Tuning a nanobody against a Sebaldella monooxygenase

The target is an antibiotic biosynthesis monooxygenase from Sebaldella, possibly a single domain of it.

Target sequence: MVVVTAKMFFNQGKLKEAENILKELIEKTNQEDGCIEYKSYLSNSSSDEIVIIEKWESQAHLDAHMKTKHFTELLPKIGEMCSKKTEISVYSPLI

Starting nanobody: QVQLVESGGGLVQAGGSLRLSCAASGFSIKHYDMGWYRQAPGKEREFVAAISDDGGSTYYADSVKGRFTISRDNAKNTVYLQMNSLKPEDTAVYYCAVILGLLGGRPYGVFYWGQGTQVTVSS

Here is the predicted structure of the unmutated complex.
């Protein structure tokens, strides 16, 4: 199992505009083979910051996710609304 | 409108050099890790080189290490690939890319692709 955290930083006021795009990305991603969990969370310290917490059965499933039409088409639209790069971290289960 | 436009491709003799440029518009590259990929006819697109958002780290595929140099000029919103000692095997369409993240030098994913520029190396 591979766990990913993706922190996204939006330009002031842009997260609201991105919500429908994020909803579509999450819905389609949860239909992918090997997607165990794909959920977004709002930061309690910044109204312009979210994290997506992802759980994938394998690295191969995560690699396939990044080639999907919904990933490749929706991420650029979200990126236009961001103030800086997404912070990606990858984890293996500890316990 | 986000765009990545590559230029500087063309026909070159083996052993020659080319410098590719990638001009970004509609966003600032200073916030992103950037990379170059290439695709030969009938092959999958493959990683060539990457550079961190601040330019502090660079990474290369083994097949180009020592011959290619990636650089960036954030003030000009441009990424470069200097290609030296070119071989016929380097023939491909070269794509600039916004990389979602660099994990120990391995690209995590591509956030956005450029249009591509053809590089042809004759023997």
């Amino acid at each position: 199992m591979v766990v990913v955290t993706a922190k996204m930083f939006f330009n002031q006021g842009k997260l609201k505009e991105a919500e429908n795009i994020l909803k579509e990305l999450i819905e389609k991603t949860n239909q992918e083979d090997g997607c165990i969990e794909y959920k977004s969370y709002l930061s309690n310290s910044s109204s312009d910051e979210i994290v997506i917490i992802e759980k994938w059965e394998s690295q191969a499933h995560l690699d396939a996710h990044m080639k999907t039409k919904h990933f490749t088409e929706l991420l650029p639209k979200i990126g236009e609304m961001c103030s800086k790069k997404t912070e990606i971290s990858v984890y293996s289960p500890l316990i | 409108q986000v765009q990545l436009v590559e230029s500087g491709g063309g026909l070159v003799q083996a052993g020659g050099s080319l410098r590719l440029s990638c001009a970004a518009s509609g966003f600032s590259i200073k916030h992103y890790d950037m990379g170059w990929y290439r695709q030969a006819p009938g092959k999958e697109r493959e990683f060539v080189a990457a550079i961190s958002d601040d330019g502090g780290s660079t990474y290369y595929a083994d097949s180009v290490k020592g011959r290619f140099t990636i650089s960036r000029d954030n003030a000009k919103n441009t990424v470069y690939l200097q290609m030296n000692s070119l071989k016929p095997e380097d023939t491909a369409v070269y794509y600039c890319a916004v990389i979602l993240g660099l994990l120990g030098g391995r690209p995590y994913g591509v956030f956005y692709w450029g249009q591509g520029t053809q590089v042809t190396v004759s023997s």

Residues are numbered sequentially along each chain, not by an antibody scheme. All structures and outcomes here are computed predictions, untested by experiment.

The starting nanobody lays its CDR3 loop across the target's strands and helices. Its Leu100, Leu103 and Tyr108 cover a largely nonpolar surface that includes target Met66, Phe71, Ile88 and Val90, while its Phe111 and Tyr112 rest on the helix carrying Leu75, Pro76 and Gly79. Binder His31, Tyr32 and Asp33 in CDR1, with Asp53 in CDR2, gather around the target's Lys85 loop. Each round alters the reference, meaning the best nanobody so far.

Problem: What does Leu100Phe do in CDR3?

Solution: The modelled interaction gets stronger, and this variant becomes the reference. Leucine lay against target Phe71, Thr86 and Ile88. Phenylalanine keeps the latter two and trades Phe71 for Met8 and Leu75, so the larger ring probably fills this nonpolar patch better. Binder Arg106 also gains a salt bridge to target Asp63.

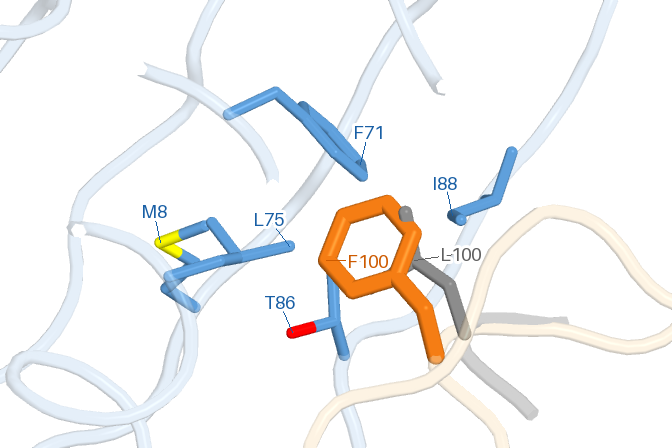
Leu100Phe near Met8, Phe71, Leu75, Thr86 and Ile88, with the old side chain gray, the new one orange and target residues blue. In every panel, a dashed line is a polar contact in that particular model; the text goes by what most predictions agree on, which may be fewer bonds.

Problem: How does Asp53Trp fare in CDR2?

Solution: It is inferior by the score and is dropped. Aspartate formed a salt bridge with target Lys85, which neutral tryptophan cannot do. Losing that pairing is a plausible cause, though the variant has no reliable pose to inspect.

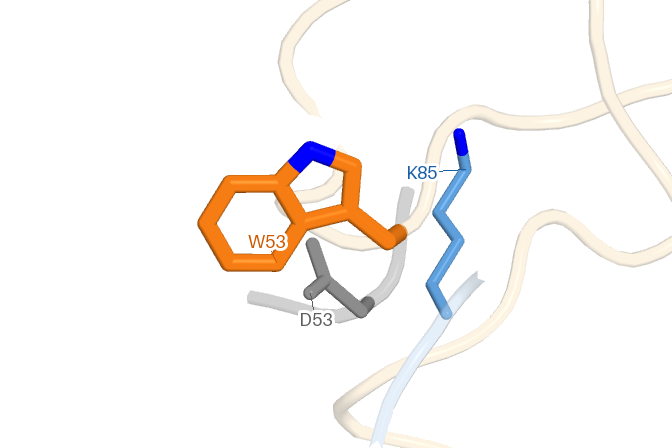
Asp53Trp beside target Lys85.

Problem: What follows from Gly101Leu in CDR3?

Solution: The predicted interaction weakens, so glycine stays. It only grazed target Ile88, and with leucine the model cannot place the nanobody confidently. The loop may need glycine's small size or backbone freedom here.

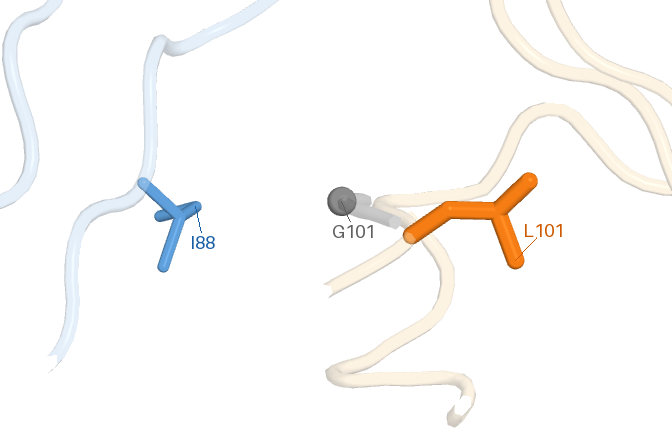
Gly101Leu beside target Ile88.

Problem: And Gly109Met, farther along the loop?

Solution: The variant is inferior by the score and is set aside. Glycine brushed target Met66 and Phe71. Methionine suits such neighbours chemically, but no dependable pose emerges, perhaps because a side chain disturbs how the loop lies.

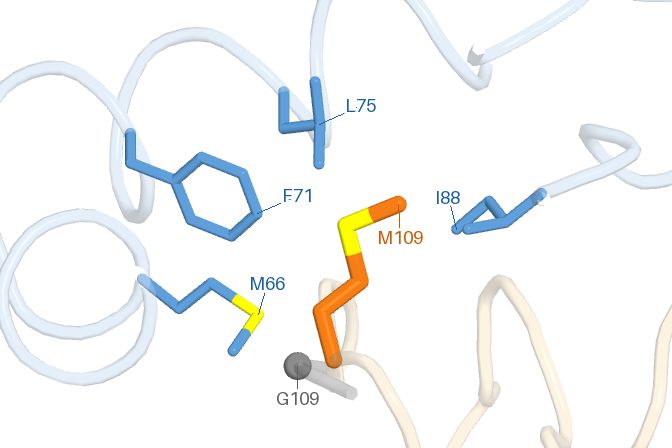
Gly109Met laid onto the earlier design's pose, near target Met66, Phe71, Leu75 and Ile88.

Problem: What happens when Phe100Pro and Tyr108Leu are combined in CDR3?

Solution: The modelled interaction gets weaker, and neither is kept. Proline meets only target Phe71, giving up the ring's contacts with Met8, Leu75, Thr86 and Ile88. Leu108 retains tyrosine's contact with target Met66 and adds Ile88. The nanobody shifts, and its His31 and Tyr32 lose their links to target Lys85. Either replacement could be responsible.

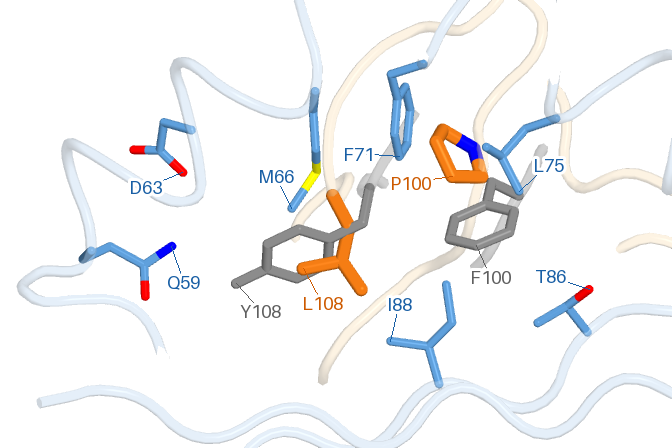
Phe100Pro and Tyr108Leu among target Met66, Phe71, Leu75, Thr86 and Ile88.

Problem: How do Gly109Pro and Phe111Tyr work together in CDR3?

Solution: By the score the pair is inferior, leaving the reference unchanged. Gly109 was in faint contact with target Met66 and Phe71, and Phe111 rested on Leu75 and Gly79. Proline restricts the backbone and tyrosine adds a hydroxyl, but the pose is too uncertain to show which matters.

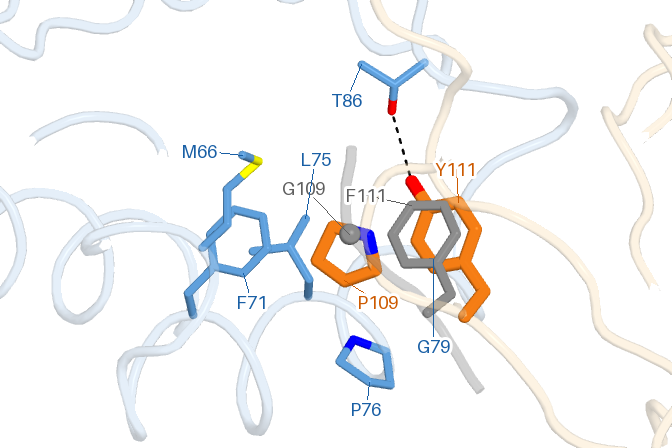
Gly109Pro and Phe111Tyr near target Met66, Phe71, Leu75 and Gly79.

Problem: What is the effect of Phe100Lys?

Solution: The predicted interaction becomes far weaker, and phenylalanine stays. No trustworthy pose remains. Lysine would bring a charge among target Met8, Leu75 and Ile88, where the ring sat, and burying it without a partner is probably costly.

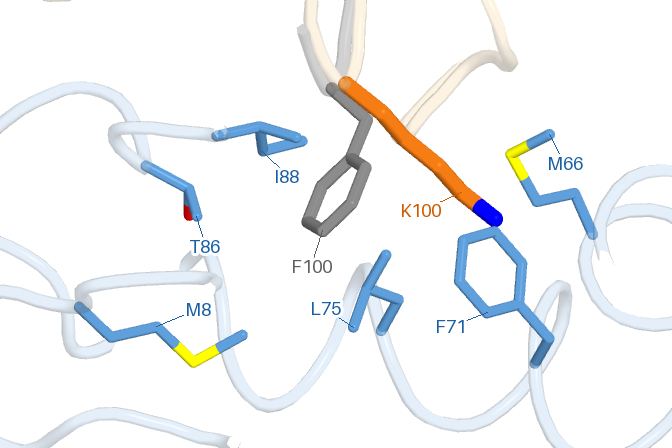
Phe100Lys laid onto the earlier design's pose, near target Met8, Leu75, Thr86 and Ile88.

Problem: What comes of Tyr108Asn?

Solution: It is far inferior by the score and is discarded. Tyrosine leaned on target Met66, whereas the asparagine variant cannot be placed with confidence. A short polar side chain is likely a poor cover for this greasy surface.

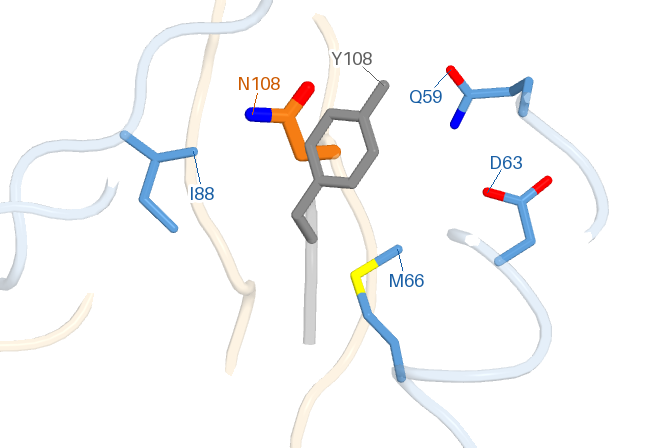
Tyr108Asn near target Gln59, Asp63, Met66 and Ile88.

Problem: Does Tyr112Gln, at the end of CDR3, change things?

Solution: The modelled interaction stays about the same, and the reference keeps tyrosine. That residue lay against target Pro76 and Glu80, hydrogen bonding to Glu80 and to the Pro76 backbone. Glutamine makes no lasting contact, so these interactions seem to contribute little despite looking attractive.

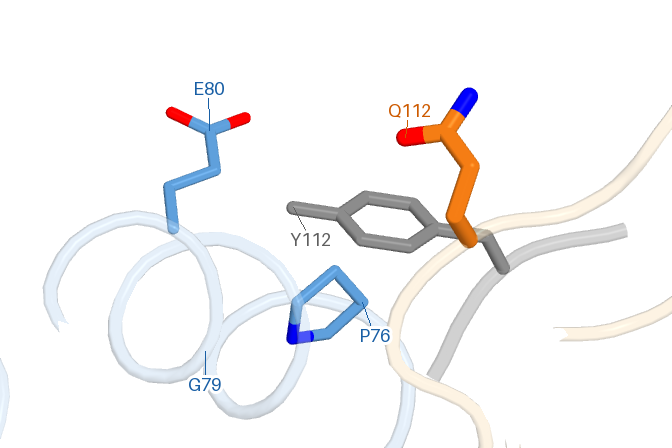
Tyr112Gln near target Pro76, Gly79 and Glu80.

Problem: What about Leu103Asp with Tyr112Glu, both in CDR3?

Solution: Together they weaken the modelled interaction and are not retained. Leu103 sat on target Ile88 and Val90, while aspartate merely skims them and Ser89. Glu112 loses tyrosine's contacts with target Pro76 and Glu80. The pose moves, and binder His31 and Tyr32 let go of the Lys85 loop. A charge by the nonpolar strand or one near acidic Glu80 could be the cause.

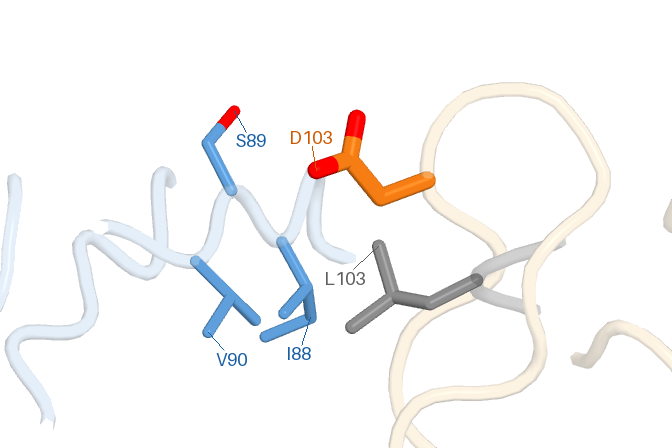
Leu103Asp near target Ile88, Ser89 and Val90.

Problem: How does Leu103Tyr compare?

Solution: It is superior by the score and joins the reference. Tyrosine preserves leucine's packing on target Ile88 and Val90 and adds a hydrogen bond to Gln59. A nonpolar ring with a polar tip seems to suit this border between greasy and polar surface. Binder Tyr108 also picks up target Phe71.

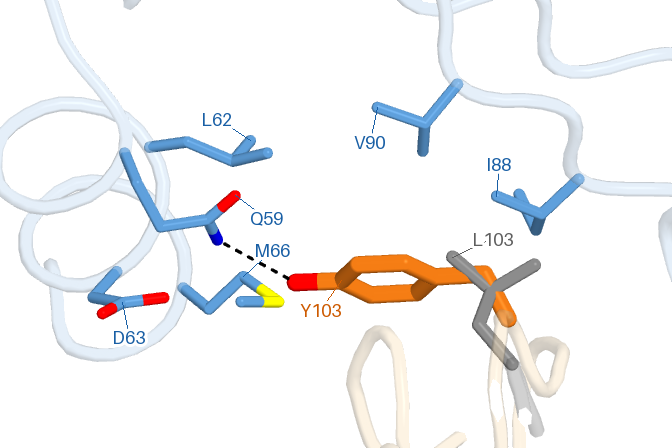
Leu103Tyr near target Gln59, Met66, Ile88 and Val90.

Problem: What does Asp53Trp do now that Tyr103 is present?

Solution: Predicted binding weakens again, and aspartate stays. This time tryptophan is seen lying against target Lys85, but the salt bridge is gone. Packing apparently cannot make up for the lost charge pairing.

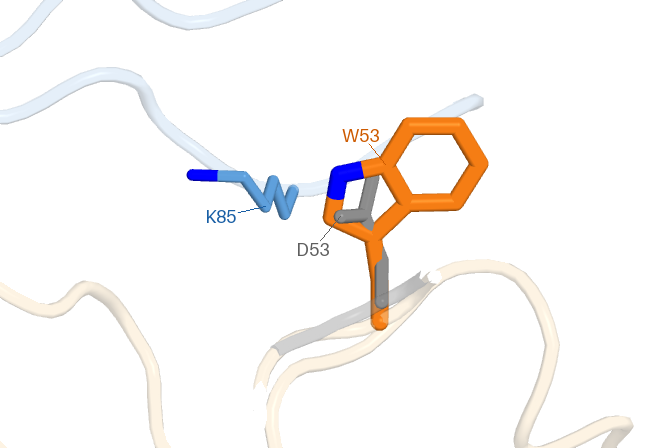
Asp53Trp next to target Lys85.

Problem: What results from Tyr32Trp in CDR1?

Solution: The modelled interaction strengthens, and tryptophan is carried forward. Tyrosine contacted target Lys84 and Lys85 and hydrogen bonded to the Cys82 backbone. Tryptophan gives up that bond but packs against all three, so broader coverage may matter more. CDR3 adjusts too: Phe100 exchanges target Ile88 for Gly79, Tyr103 reaches Met66, and Phe111 reaches Pro76.

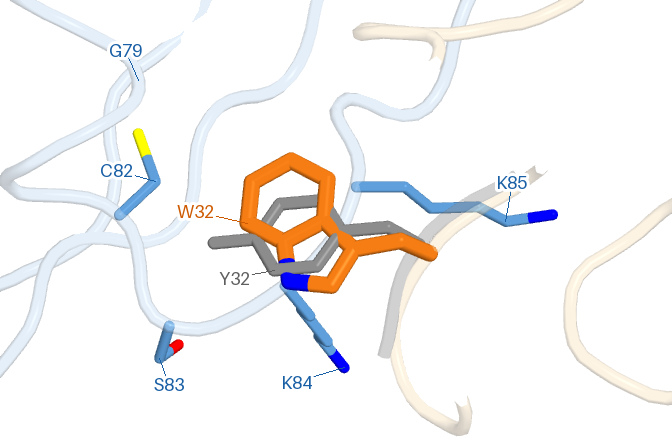
Tyr32Trp along target Cys82, Ser83, Lys84 and Lys85.

Problem: What do Ser28Thr in CDR1 and Phe111Ile in CDR3 do jointly?

Solution: The pair is far superior by the score, and both enter the reference. Neither serine nor threonine at 28 holds a steady contact with the target. Phe111 touched target Pro76, Gly79 and Glu80, whereas isoleucine keeps only Gly79, and binder Tyr112 gains packing on Glu80. These contacts do not explain so large a gain, and neither replacement can be credited alone.

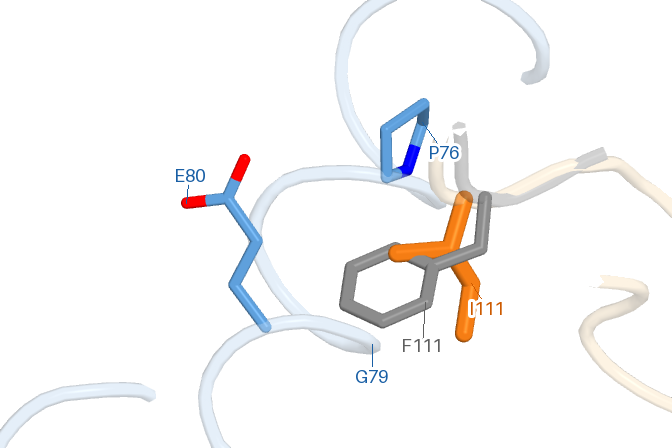
Phe111Ile near target Pro76, Gly79 and Glu80.

Problem: How does the design respond to Gly109Ala?

Solution: Its modelled interaction gets weaker, so glycine remains. Glycine lightly touched target Phe71 and Leu75, and alanine packs on Leu75. However, binder Phe100 loses its backbone hydrogen bond with target Thr86 while gaining contact with Cys82 and Lys85. Even a methyl group seems to nudge the loop out of place.

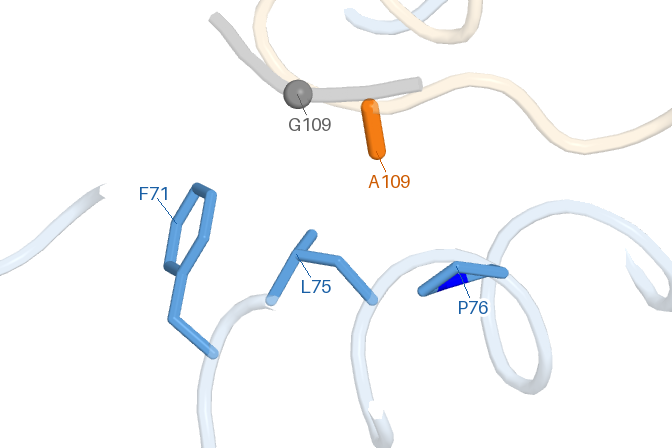
Gly109Ala near target Phe71, Leu75 and Pro76.

Problem: And with Gly109Arg?

Solution: The design is far inferior by the score and is dropped. Arginine lies along target Thr72, Leu75 and Pro76, touching more than glycine did, but forms no salt bridge. Since every replacement tried here fares worse, the loop probably depends on glycine's compactness or flexibility.

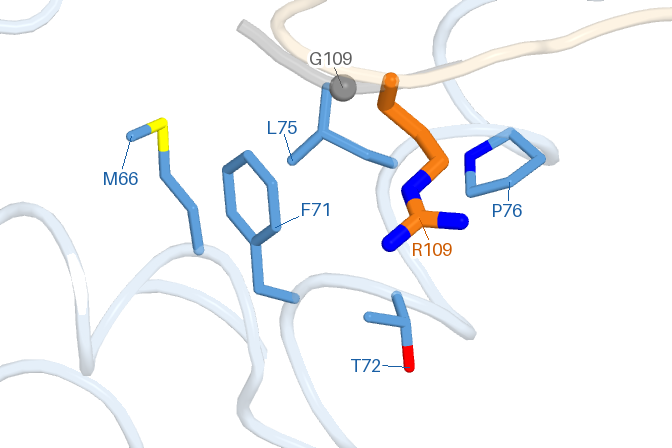
Gly109Arg near target Phe71, Thr72, Leu75 and Pro76.

Problem: What does Pro107Phe bring to CDR3?

Solution: A much weaker predicted interaction, so proline stays. Both residues hardly reach target Met66, and the differences appear next door. Binder Tyr103 loses its hydrogen bond to target Gln59, and Tyr108 loses one to Glu54 along with its Phe71 contact, though they gain Ser89 and Leu62 respectively. Proline's rigidity may hold both tyrosines in position.

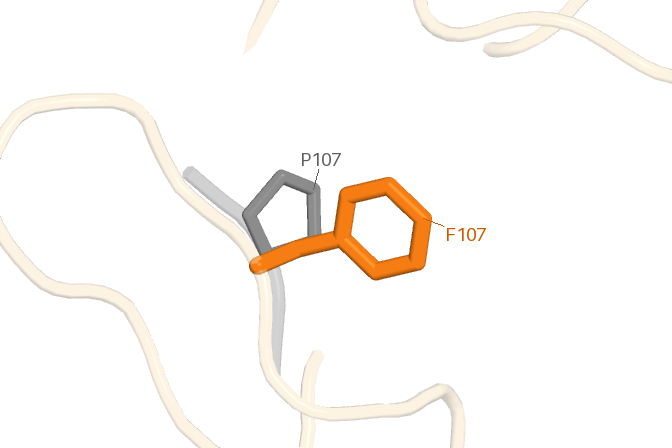
Pro107Phe, with no target residue close enough to be drawn.

Problem: How does Val110Asp in CDR3 turn out?

Solution: It is inferior by the score, and valine is kept. Either side chain just grazes target Pro76, and binder Ile111 gains contact with Glu80. The contacts offer no clear explanation, although an added negative charge may be unwelcome near the helix bearing Glu80.

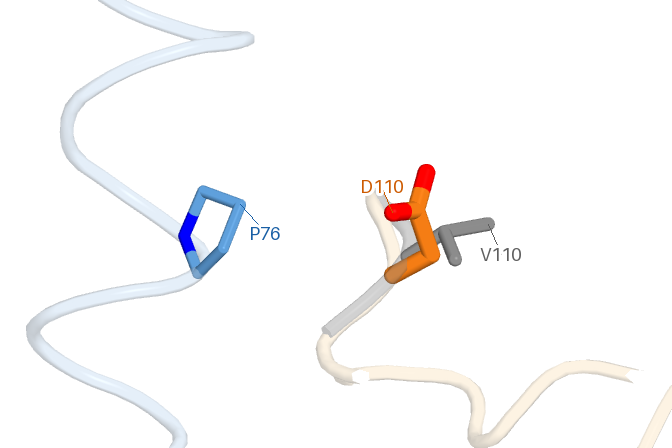
Val110Asp beside target Pro76.

Problem: What happens with Gly101Ser?

Solution: The modelled interaction becomes far weaker, and the reference stands. Glycine only brushed target Thr86 and Ile88, while serine packs on both and hydrogen bonds to the Thr86 backbone. Yet binder Tyr103 loses its bond to target Gln59. As with leucine, a side chain here may distort the loop by more than any local gain repays.

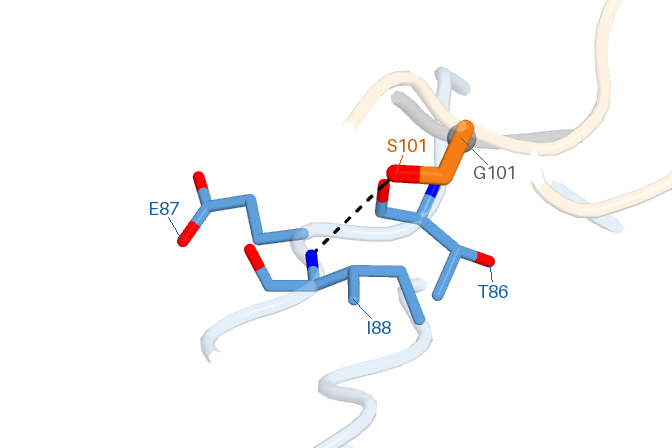
Gly101Ser near target Thr86, Glu87 and Ile88.

The best design overall carries Ser28Thr, Tyr32Trp, Leu100Phe, Leu103Tyr and Phe111Ile. It is far superior to the start by the score, and its interface is predicted with confidence.

Final nanobody: QVQLVESGGGLVQAGGSLRLSCAASGFTIKHWDMGWYRQAPGKEREFVAAISDDGGSTYYADSVKGRFTISRDNAKNTVYLQMNSLKPEDTAVYYCAVIFGLYGGRPYGVIYWGQGTQVTVSS

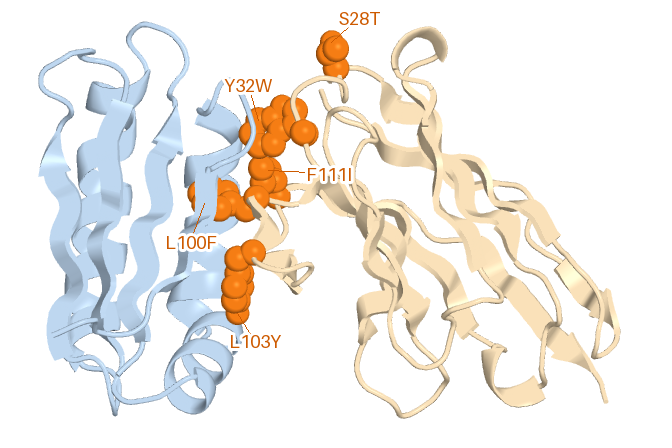
The final complex, with the target pale blue, the binder pale orange and side chains that differ from the start as orange spheres.

Against this target, the predictions favor aromatic CDR3 side chains over the nonpolar surface between strands and helices. Binder Phe100 covers target Met8, Leu75, Gly79 and Thr86 and makes a backbone hydrogen bond with Thr86. Binder Tyr103 and Tyr108 share the surface around target Met66 and Ile88, with hydrogen bonds to Gln59 and Glu54 respectively. At the target's Lys85 loop, the predictions favor a broad ring at binder position 32 and an acid at 53, alongside the Asp33 salt bridge and His31 backbone bond, neither of which was varied. Ile111 and Thr28 are supported only as a pair, and position 112 tolerates glutamine.

The predictions argue against charged or short polar side chains on the nonpolar surface, aspartate at binder position 110, and replacing binder Gly101, Pro107 or Gly109. Those three make little contact themselves but appear to shape the loop that presents the aromatic rings.